Designing a minibinder for the phosphatase PtpB

The target is PtpB, a low molecular weight protein-tyrosine-phosphatase from Staphylococcaceae. Its site is built largely from loops: one bearing Thr8, Gly9, Thr11 and Cys12, another running from Phe36 to Ser44, and a third from Asp111 to Ser116. Helices add Ala45, His46, Glu81, His82, Gln84, Ile85 and Tyr120.

The target's sequence is MRIIFVCTGNTCRSPLAESIAKQYMPDIEIESRGIFAMDGAPVSAHSMDILKSKGYPEPDSAQSLGDGVNEADLILTMTREHQQIIQSMDPDVHNVFTLNEYVGLDGDIADPIGGSKATYEKAFEQIDHAVRLLSKKLENEQ

The helical, 73-residue binder starts as DVMRRLMRRTVRQMLRYLRRLKDDFPDSREIDRIIRELEDFLRDEDNSLRSFIRLRQRAERTIRRYQDELANR

The predicted pose of the binder on its target:
Amino acid sequence: MRIIFVCTGNTCRSPLAESIAKQYMPDIEIESRGIFAMDGAPVSAHSMDILKSKGYPEPDSAQSLGDGVNEADLILTMTREHQQIIQSMDPDVHNVFTLNEYVGLDGDIADPIGGSKATYEKAFEQIDHAVRLLSKKLENEQ
Amino acid sequence: DVMRRLMRRTVRQMLRYLRRLKDDFPDSREIDRIIRELEDFLRDEDNSLRSFIRLRQRAERTIRRYQDELANR
């Protein structure tokens, strides 16, 4: 099974989701992408510091969306807008949801870019909660 | 379209943070230049996706650098 997390730049939010998901679901192929990513851009210092402080695996540098999105079993976006953009790029893609919607939560995971460490910690907590629910959801579907 | 809405929202968010940083670094010409470029993006309907990605990258780098500078005070 292959899951791709998507945000805007692949530097703030989806790297958090990637790292957290790898910890909870080590047997699942986990990747992340950004709709407006510049390939090779470093993960945000705040996001990296949070992951390191909590012992999560380090994510790779930013990657653009690319063709690989069509081959994923599940595409989980941080926001509804991300989902809509992917859907408009390829109308035949039916396996794209927001992370929160897929796990039964409301709303979007806001972009912390430019914010304080506390802003990034809030995004981390939202993503960690949603990915923990994702892990339980996928385990039960076995 | 949804992509254009996402680009514009991203620009507005970056402007908010750069304007806050400007309060702490009032003499920074780099912050001034990036603010002006982001404001120009919102005024101009002909901007390409590629130009947006480059602008976003530069703005992110400036924000991160000045946040680090502020944290060292």

All structures and outcomes here are model predictions, so experiments might show something different. Each design makes replacements in the best binder so far, called the reference, and is compared with it. The first reference is the starting binder, which the model cannot place on the target with confidence.

Judge the Tyr17His design: does predicted binding to the target drop? No, it climbs. The binder now takes a definite position, with His17, in its first helix, lying against the target's Gly114 and hydrogen bonding to that residue's backbone. Glycine leaves the main chain exposed, and a compact polar ring may suit it better than the longer tyrosine, although there is no reliable earlier pose for comparison. This design becomes the reference.

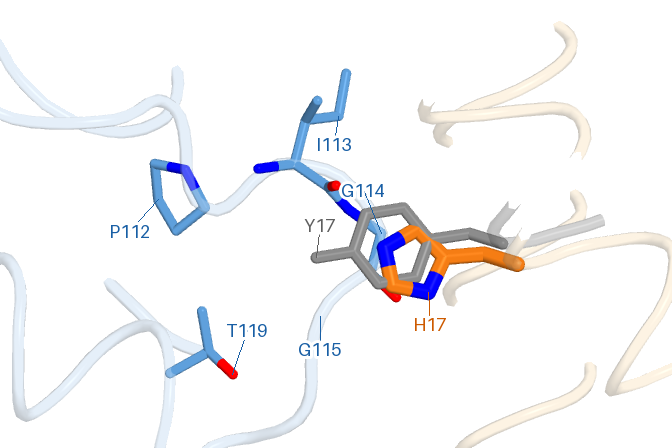
Tyr17His near the target's Ile113, Gly114 and Gly115, with the old side chain gray, the new one orange and target residues blue. These views use one predicted model apiece and draw its polar contacts as dashes; the text goes by what most predictions agree on, which may be fewer bonds.

What is your best estimate for Ile53Val + Gln67Asn: is binding strengthened, weakened or preserved? Greatly weakened, by this prediction, and no dependable pose remains. In the reference, both residues sit in the binder's third helix, Ile53 resting on the target's Phe36 and Met38, and Gln67 hydrogen bonding to the backbone of its Gly114. Each replacement removes a carbon, so both may fall short of their partners, but we cannot divide the blame. The reference stays.

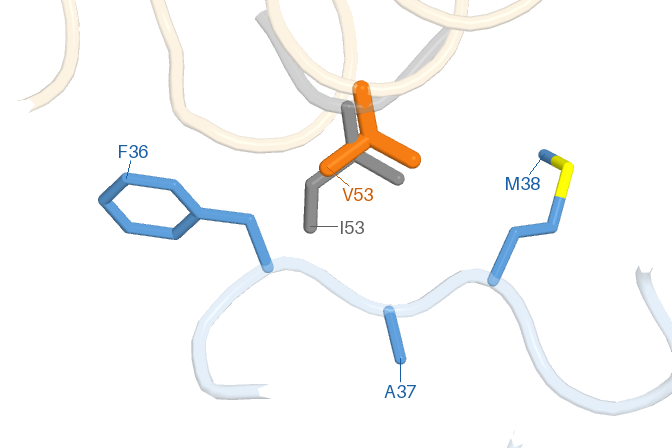
Ile53Val beside the target's Phe36, Ala37 and Met38.

Can you tell how binding shifts, if at all, with Leu6Glu? The prediction shifts downward. Leu6, in the first helix, lies against the target's Phe36. Glutamate keeps that contact, reaches the target's Ile85 and hydrogen bonds to its Thr8, while the binder's Met14 comes away from the target's Ile113. The new bond probably fails to repay the cost of putting a charge among hydrophobic side chains. Leucine is kept.

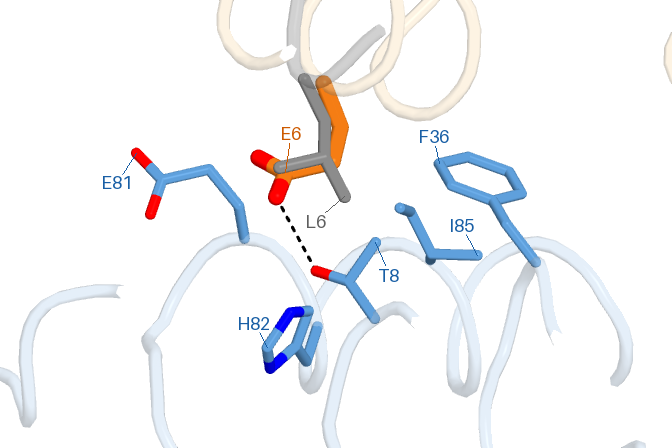
Leu6Glu among the target's Thr8, Phe36, Glu81, His82 and Ile85.

Consider Arg64Val: does modelled binding drop? No, it rises. Arg64, in the third helix, only grazes the target's Val43, Ser44 and Ala45, and valine just brushes Ala45. Elsewhere, the binder's Gln67 gains a hydrogen bond to the target's His46, and its Arg56 leaves the target's Thr8. Removing a long, charged side chain that does little may let this end of the helix settle more favorably. Val64 joins the reference.

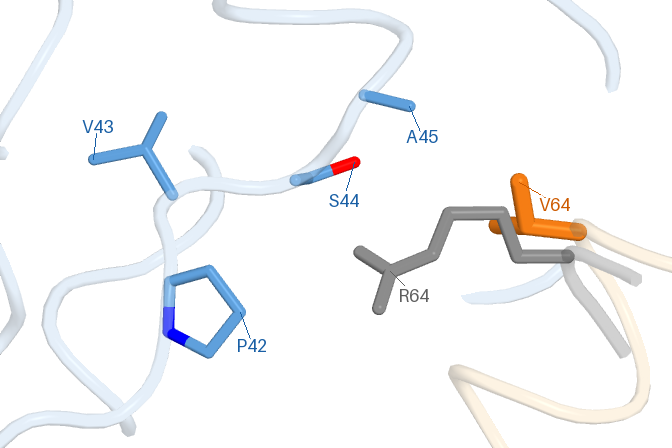
Arg64Val alongside the target's Pro42, Val43, Ser44 and Ala45.

Would you expect Arg56His to strengthen, weaken or preserve binding? It weakens it severely, by the model's estimate. From the third helix, Arg56 hydrogen bonds to the target's Thr11 and leans on its Ile113, whereas histidine merely skims the target's Thr8, Gly9 and Phe36. Some contacts form elsewhere, but the binder's Gln13 loses its bonds to the backbone of the target's Asp111 and Ile113. Arginine's reach, and perhaps its charge, seem to matter beside this phosphate-binding loop. The reference is unchanged.

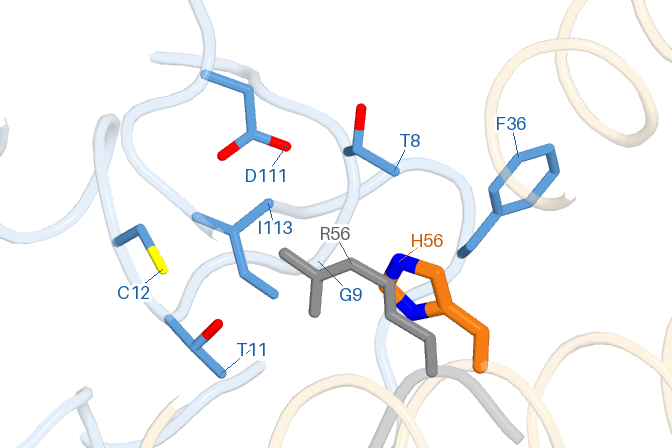
Arg56His near the target's Thr8, Gly9, Thr11, Phe36 and Ile113.

How does binding shift, if at all, with Gln13Val? It moves downward in the prediction. Gln13, in the first helix, lies against the target's Ile113 and hydrogen bonds to the backbone there and at Asp111. Valine is short, has no polar group to offer, and scarcely reaches Ile113. The lost bonds are the likely cause, and glutamine stays.

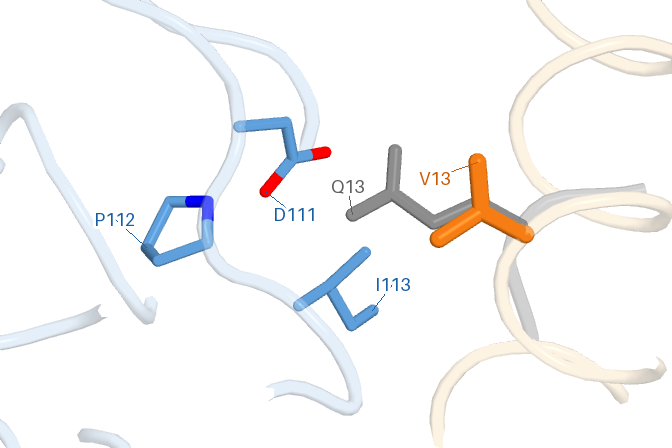
Gln13Val facing the target's Asp111, Pro112 and Ile113.

Now judge Arg56Asn: does predicted binding drop? Yes, steeply, and the model can no longer place the binder reliably. Asparagine can form hydrogen bonds, but it is probably too short to reach the target's Thr11 and cover its Ile113 as arginine does. Like histidine, it suggests that polarity alone is not enough here. Arg56 remains.

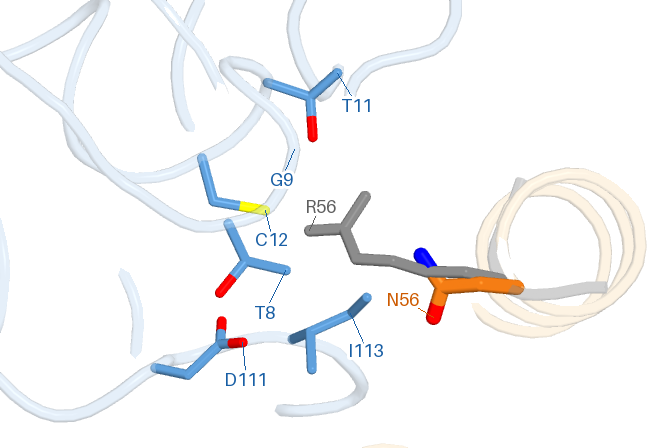
Arg56Asn laid onto the earlier design's pose, near the target's Thr8, Thr11, Cys12 and Ile113.

What would you estimate for Arg16Phe: stronger binding, weaker or the same? Stronger, by this prediction. Neither arginine nor phenylalanine makes a lasting contact with the target from this position in the first helix, so the contacts do not explain the gain. An effect on the binder's own structure is possible. Phe16 is carried into the reference.

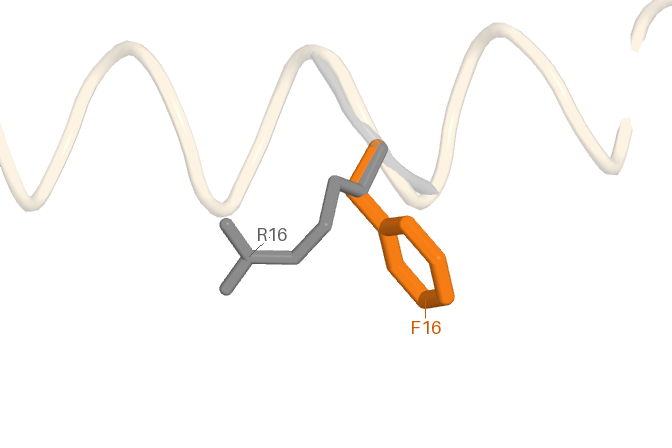
Arg16Phe, with no target residue close enough to be drawn.

Which way, if either, does Gln67Thr shift binding? Far downward, the model predicts. In the reference, Gln67 hydrogen bonds to the target's His46 and to the backbone of its Gly114 and Gly115. Threonine hardly touches those glycines, presumably because its hydroxyl sits too close to the helix. The binder's Gln13 also loses its backbone bonds, and new packing by its Leu6 and Arg56 does not compensate. The reference stands.

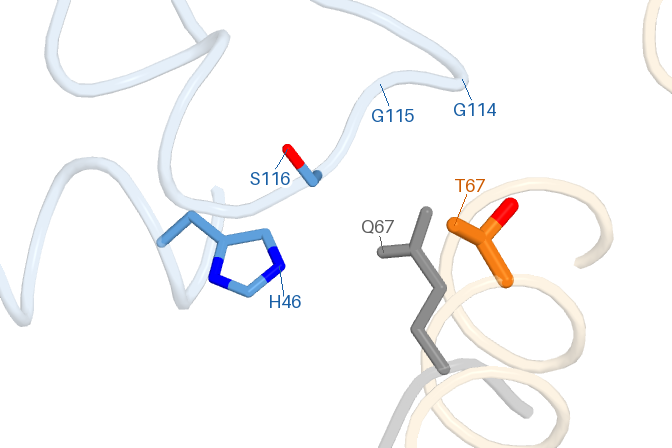
Gln67Thr beside the target's His46, Gly114, Gly115 and Ser116.

Judge Gln13Val again, now with Phe16 present: does computed binding drop? Yes, and this time heavily. Valine again gives up the bonds to the backbone of the target's Asp111 and Ile113, keeping only a faint touch on Ile113. In addition, the binder's Arg56 loses its bond to the target's Thr11. That wider loss may explain the larger penalty, and it suggests that these polar contacts support one another. Gln13 is retained.

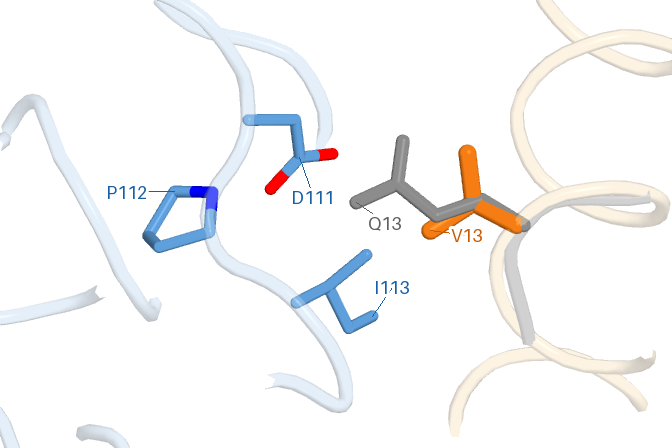
Gln13Val next to the target's Asp111, Pro112 and Ile113.

By your best estimate, does Ile63Val strengthen, weaken or preserve binding? It weakens predicted binding greatly. Both side chains rest on the target's Gly114 from the third helix, and the only contact lost is between the binder's Gln13 and the target's Ile113. Isoleucine's extra carbon may help seat the helices around this loop, but the contacts do little to explain so large a fall. Ile63 stays.

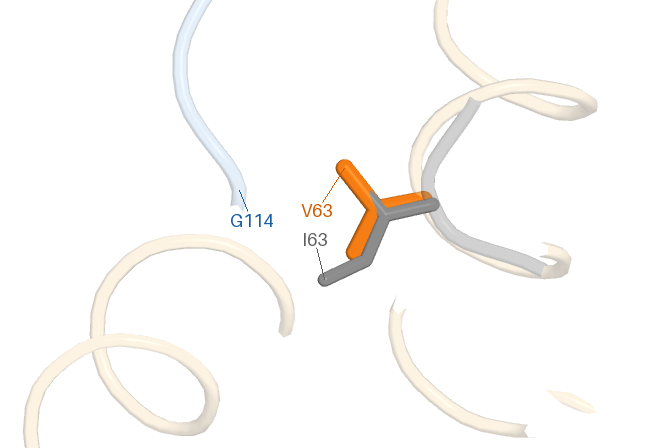
Ile63Val against the target's Gly114.

Can you say how binding shifts, if at all, with Glu45Pro + Glu60Asp? The prediction shifts upward. Position 45 lies in a binder loop and has no steady hold on the target before or after. In the third helix, Glu60 hydrogen bonds to the target's Thr11 and Ser44 and lies on its Ile113, while aspartate keeps only the Ile113 contact. The gain therefore comes despite lost bonds. Proline may stiffen the loop, but this design cannot separate the two effects. Both replacements enter the reference.

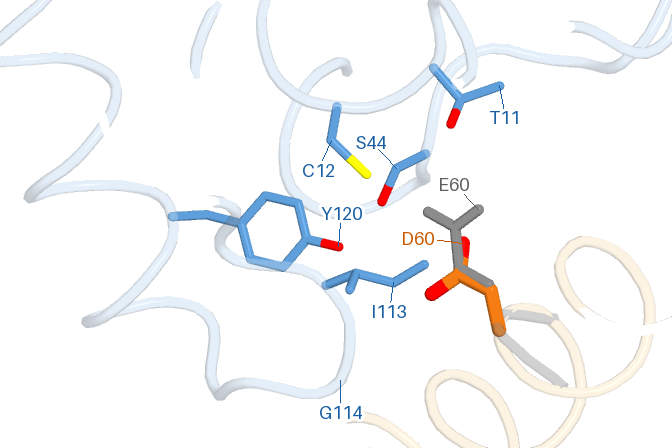
Glu60Asp among the target's Thr11, Ser44, Ile113 and Tyr120.

Take Leu6Glu + Arg56His: does modelled binding drop? Yes, it drops sharply, leaving no trustworthy pose. The pair replaces both the leucine that lies on the target's Phe36 and the arginine that engages its Thr11 and Ile113. Each replacement was unfavorable alone in an earlier reference, so both may contribute. Neither is kept.

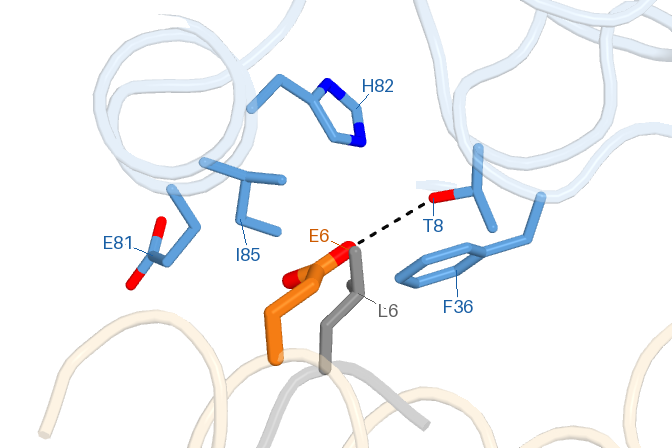
Leu6Glu near the target's Thr8, Phe36, His82 and Ile85.

Would you estimate that Gln67Phe strengthens, weakens or preserves binding? It weakens it greatly in the model, which finds no convincing placement. Phenylalanine has ample size, but its ring cannot reproduce glutamine's hydrogen bonds to the target's His46, Gly114 and Gly115. Taken with threonine, this suggests that the position needs both reach and polarity. The reference keeps Gln67.

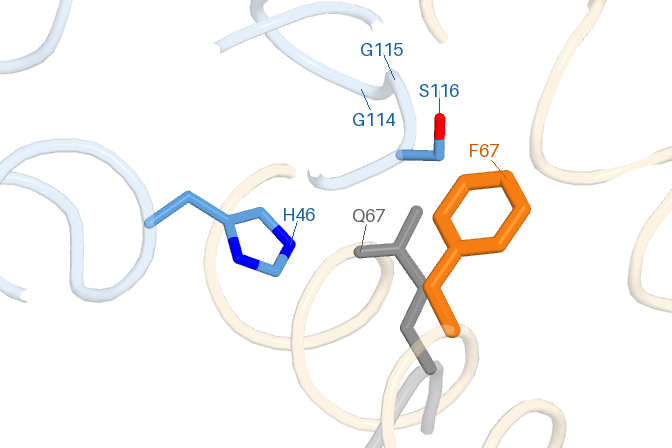
Gln67Phe by the target's His46, Gly114, Gly115 and Ser116.

And how does binding shift, if at all, with Met7Gln + Gln67Phe? Its predicted strength shifts far downward. Gln7, in the first helix, lies on the target's Phe36 just as methionine does. Phe67 rests on the target's Gly114 without glutamine's hydrogen bonds, and the binder's Gln13 loses its backbone bonds as well. Since Gln67Phe is so damaging alone, it is the likely cause. The reference is unchanged.

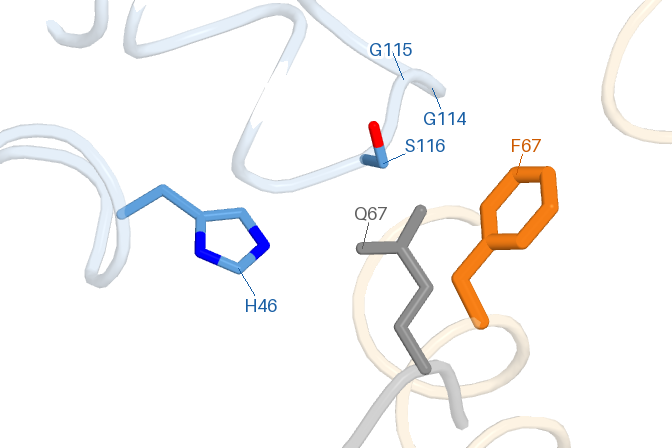
Gln67Phe near the target's His46 and Gly114 to Ser116.

Judge Asp60Glu: does predicted binding drop? No, it holds about steady. Glutamate keeps aspartate's contact with the target's Ile113 and adds hydrogen bonds to its Ser44 and Tyr120, with no clear benefit. Exposed polar groups can also bond to water, which may explain the even exchange. Because this design restores Glu60 while keeping Pro45, it points to the proline as the likelier source of that pair's gain. The reference retains Asp60.

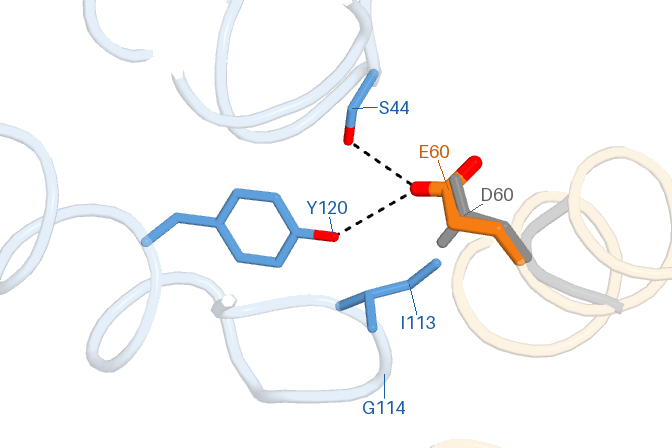
Asp60Glu beside the target's Ser44, Ile113, Gly114 and Tyr120.

What is your estimate for Met7Gln alone: is binding strengthened, weakened or preserved? Roughly preserved, by this prediction. Glutamine is uncharged and similar in length to methionine, and it lies on the target's Phe36 in its place. This supports blaming Phe67 for the fall when the two are combined. With no clear gain, Met7 stays.

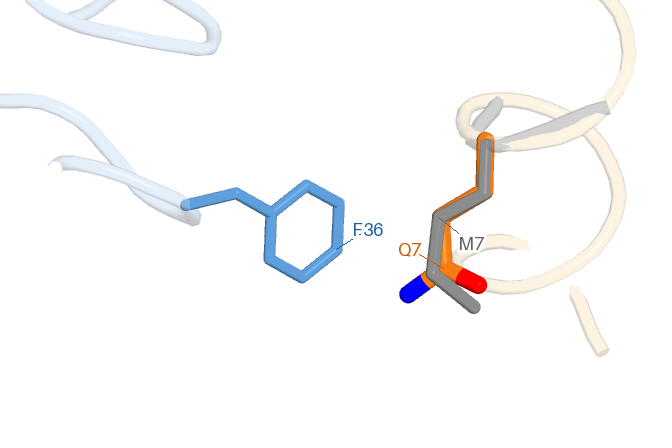
Met7Gln against the target's Phe36.

The best design overall carries Arg16Phe + Tyr17His + Glu45Pro + Glu60Asp + Arg64Val. Its predicted binding is far better than that of the start, and its interface is modelled with confidence.

Its sequence is DVMRRLMRRTVRQMLFHLRRLKDDFPDSREIDRIIRELEDFLRDPDNSLRSFIRLRQRADRTIVRYQDELANR

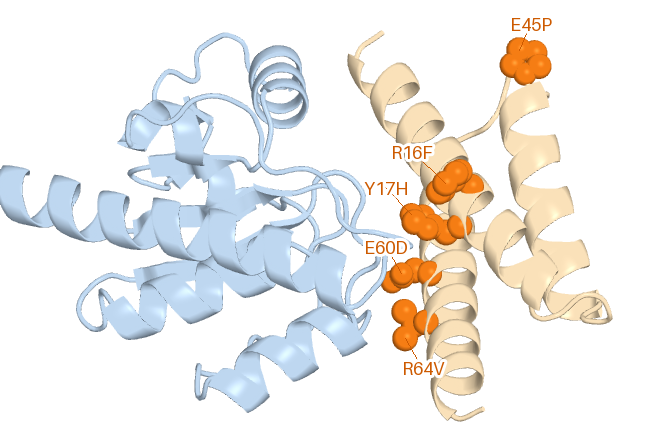
The final complex, with the target pale blue, the binder pale orange and the side chains that differ from the start as orange spheres.

So what does this target want from a binder? The predictions favor polar side chains that reach the exposed backbone from its Asp111 to Gly115. On the binder, these are Gln13, His17 and Gln67, the last also bonding to the target's His46. They also favor a long arginine at binder position 56, spanning the target's Thr11 and Ile113, and isoleucine at 63 against its Gly114.

The other side of the modelled interface is mostly hydrophobic. The binder's Met3, Leu6, Met7, Leu49, Phe52 and Ile53 surround the target's Phe36, with Ile53, Arg54 and Gln57 covering the target's Met38. The binder's Val2 and Met3 meet the target's Ile85, and the binder's Arg9 forms a salt bridge with the target's Glu81. Most of these positions are not varied, so their importance is inferred from the pose.

The predictions tolerate glutamine at binder position 7 and either acidic residue at 60, and they favor Val64, Phe16 and probably Pro45, which have little or no contact with the target. They argue against glutamate at 6, shorter side chains at 13, 56, 63 or 67, and a nonpolar ring in place of the amide at 67.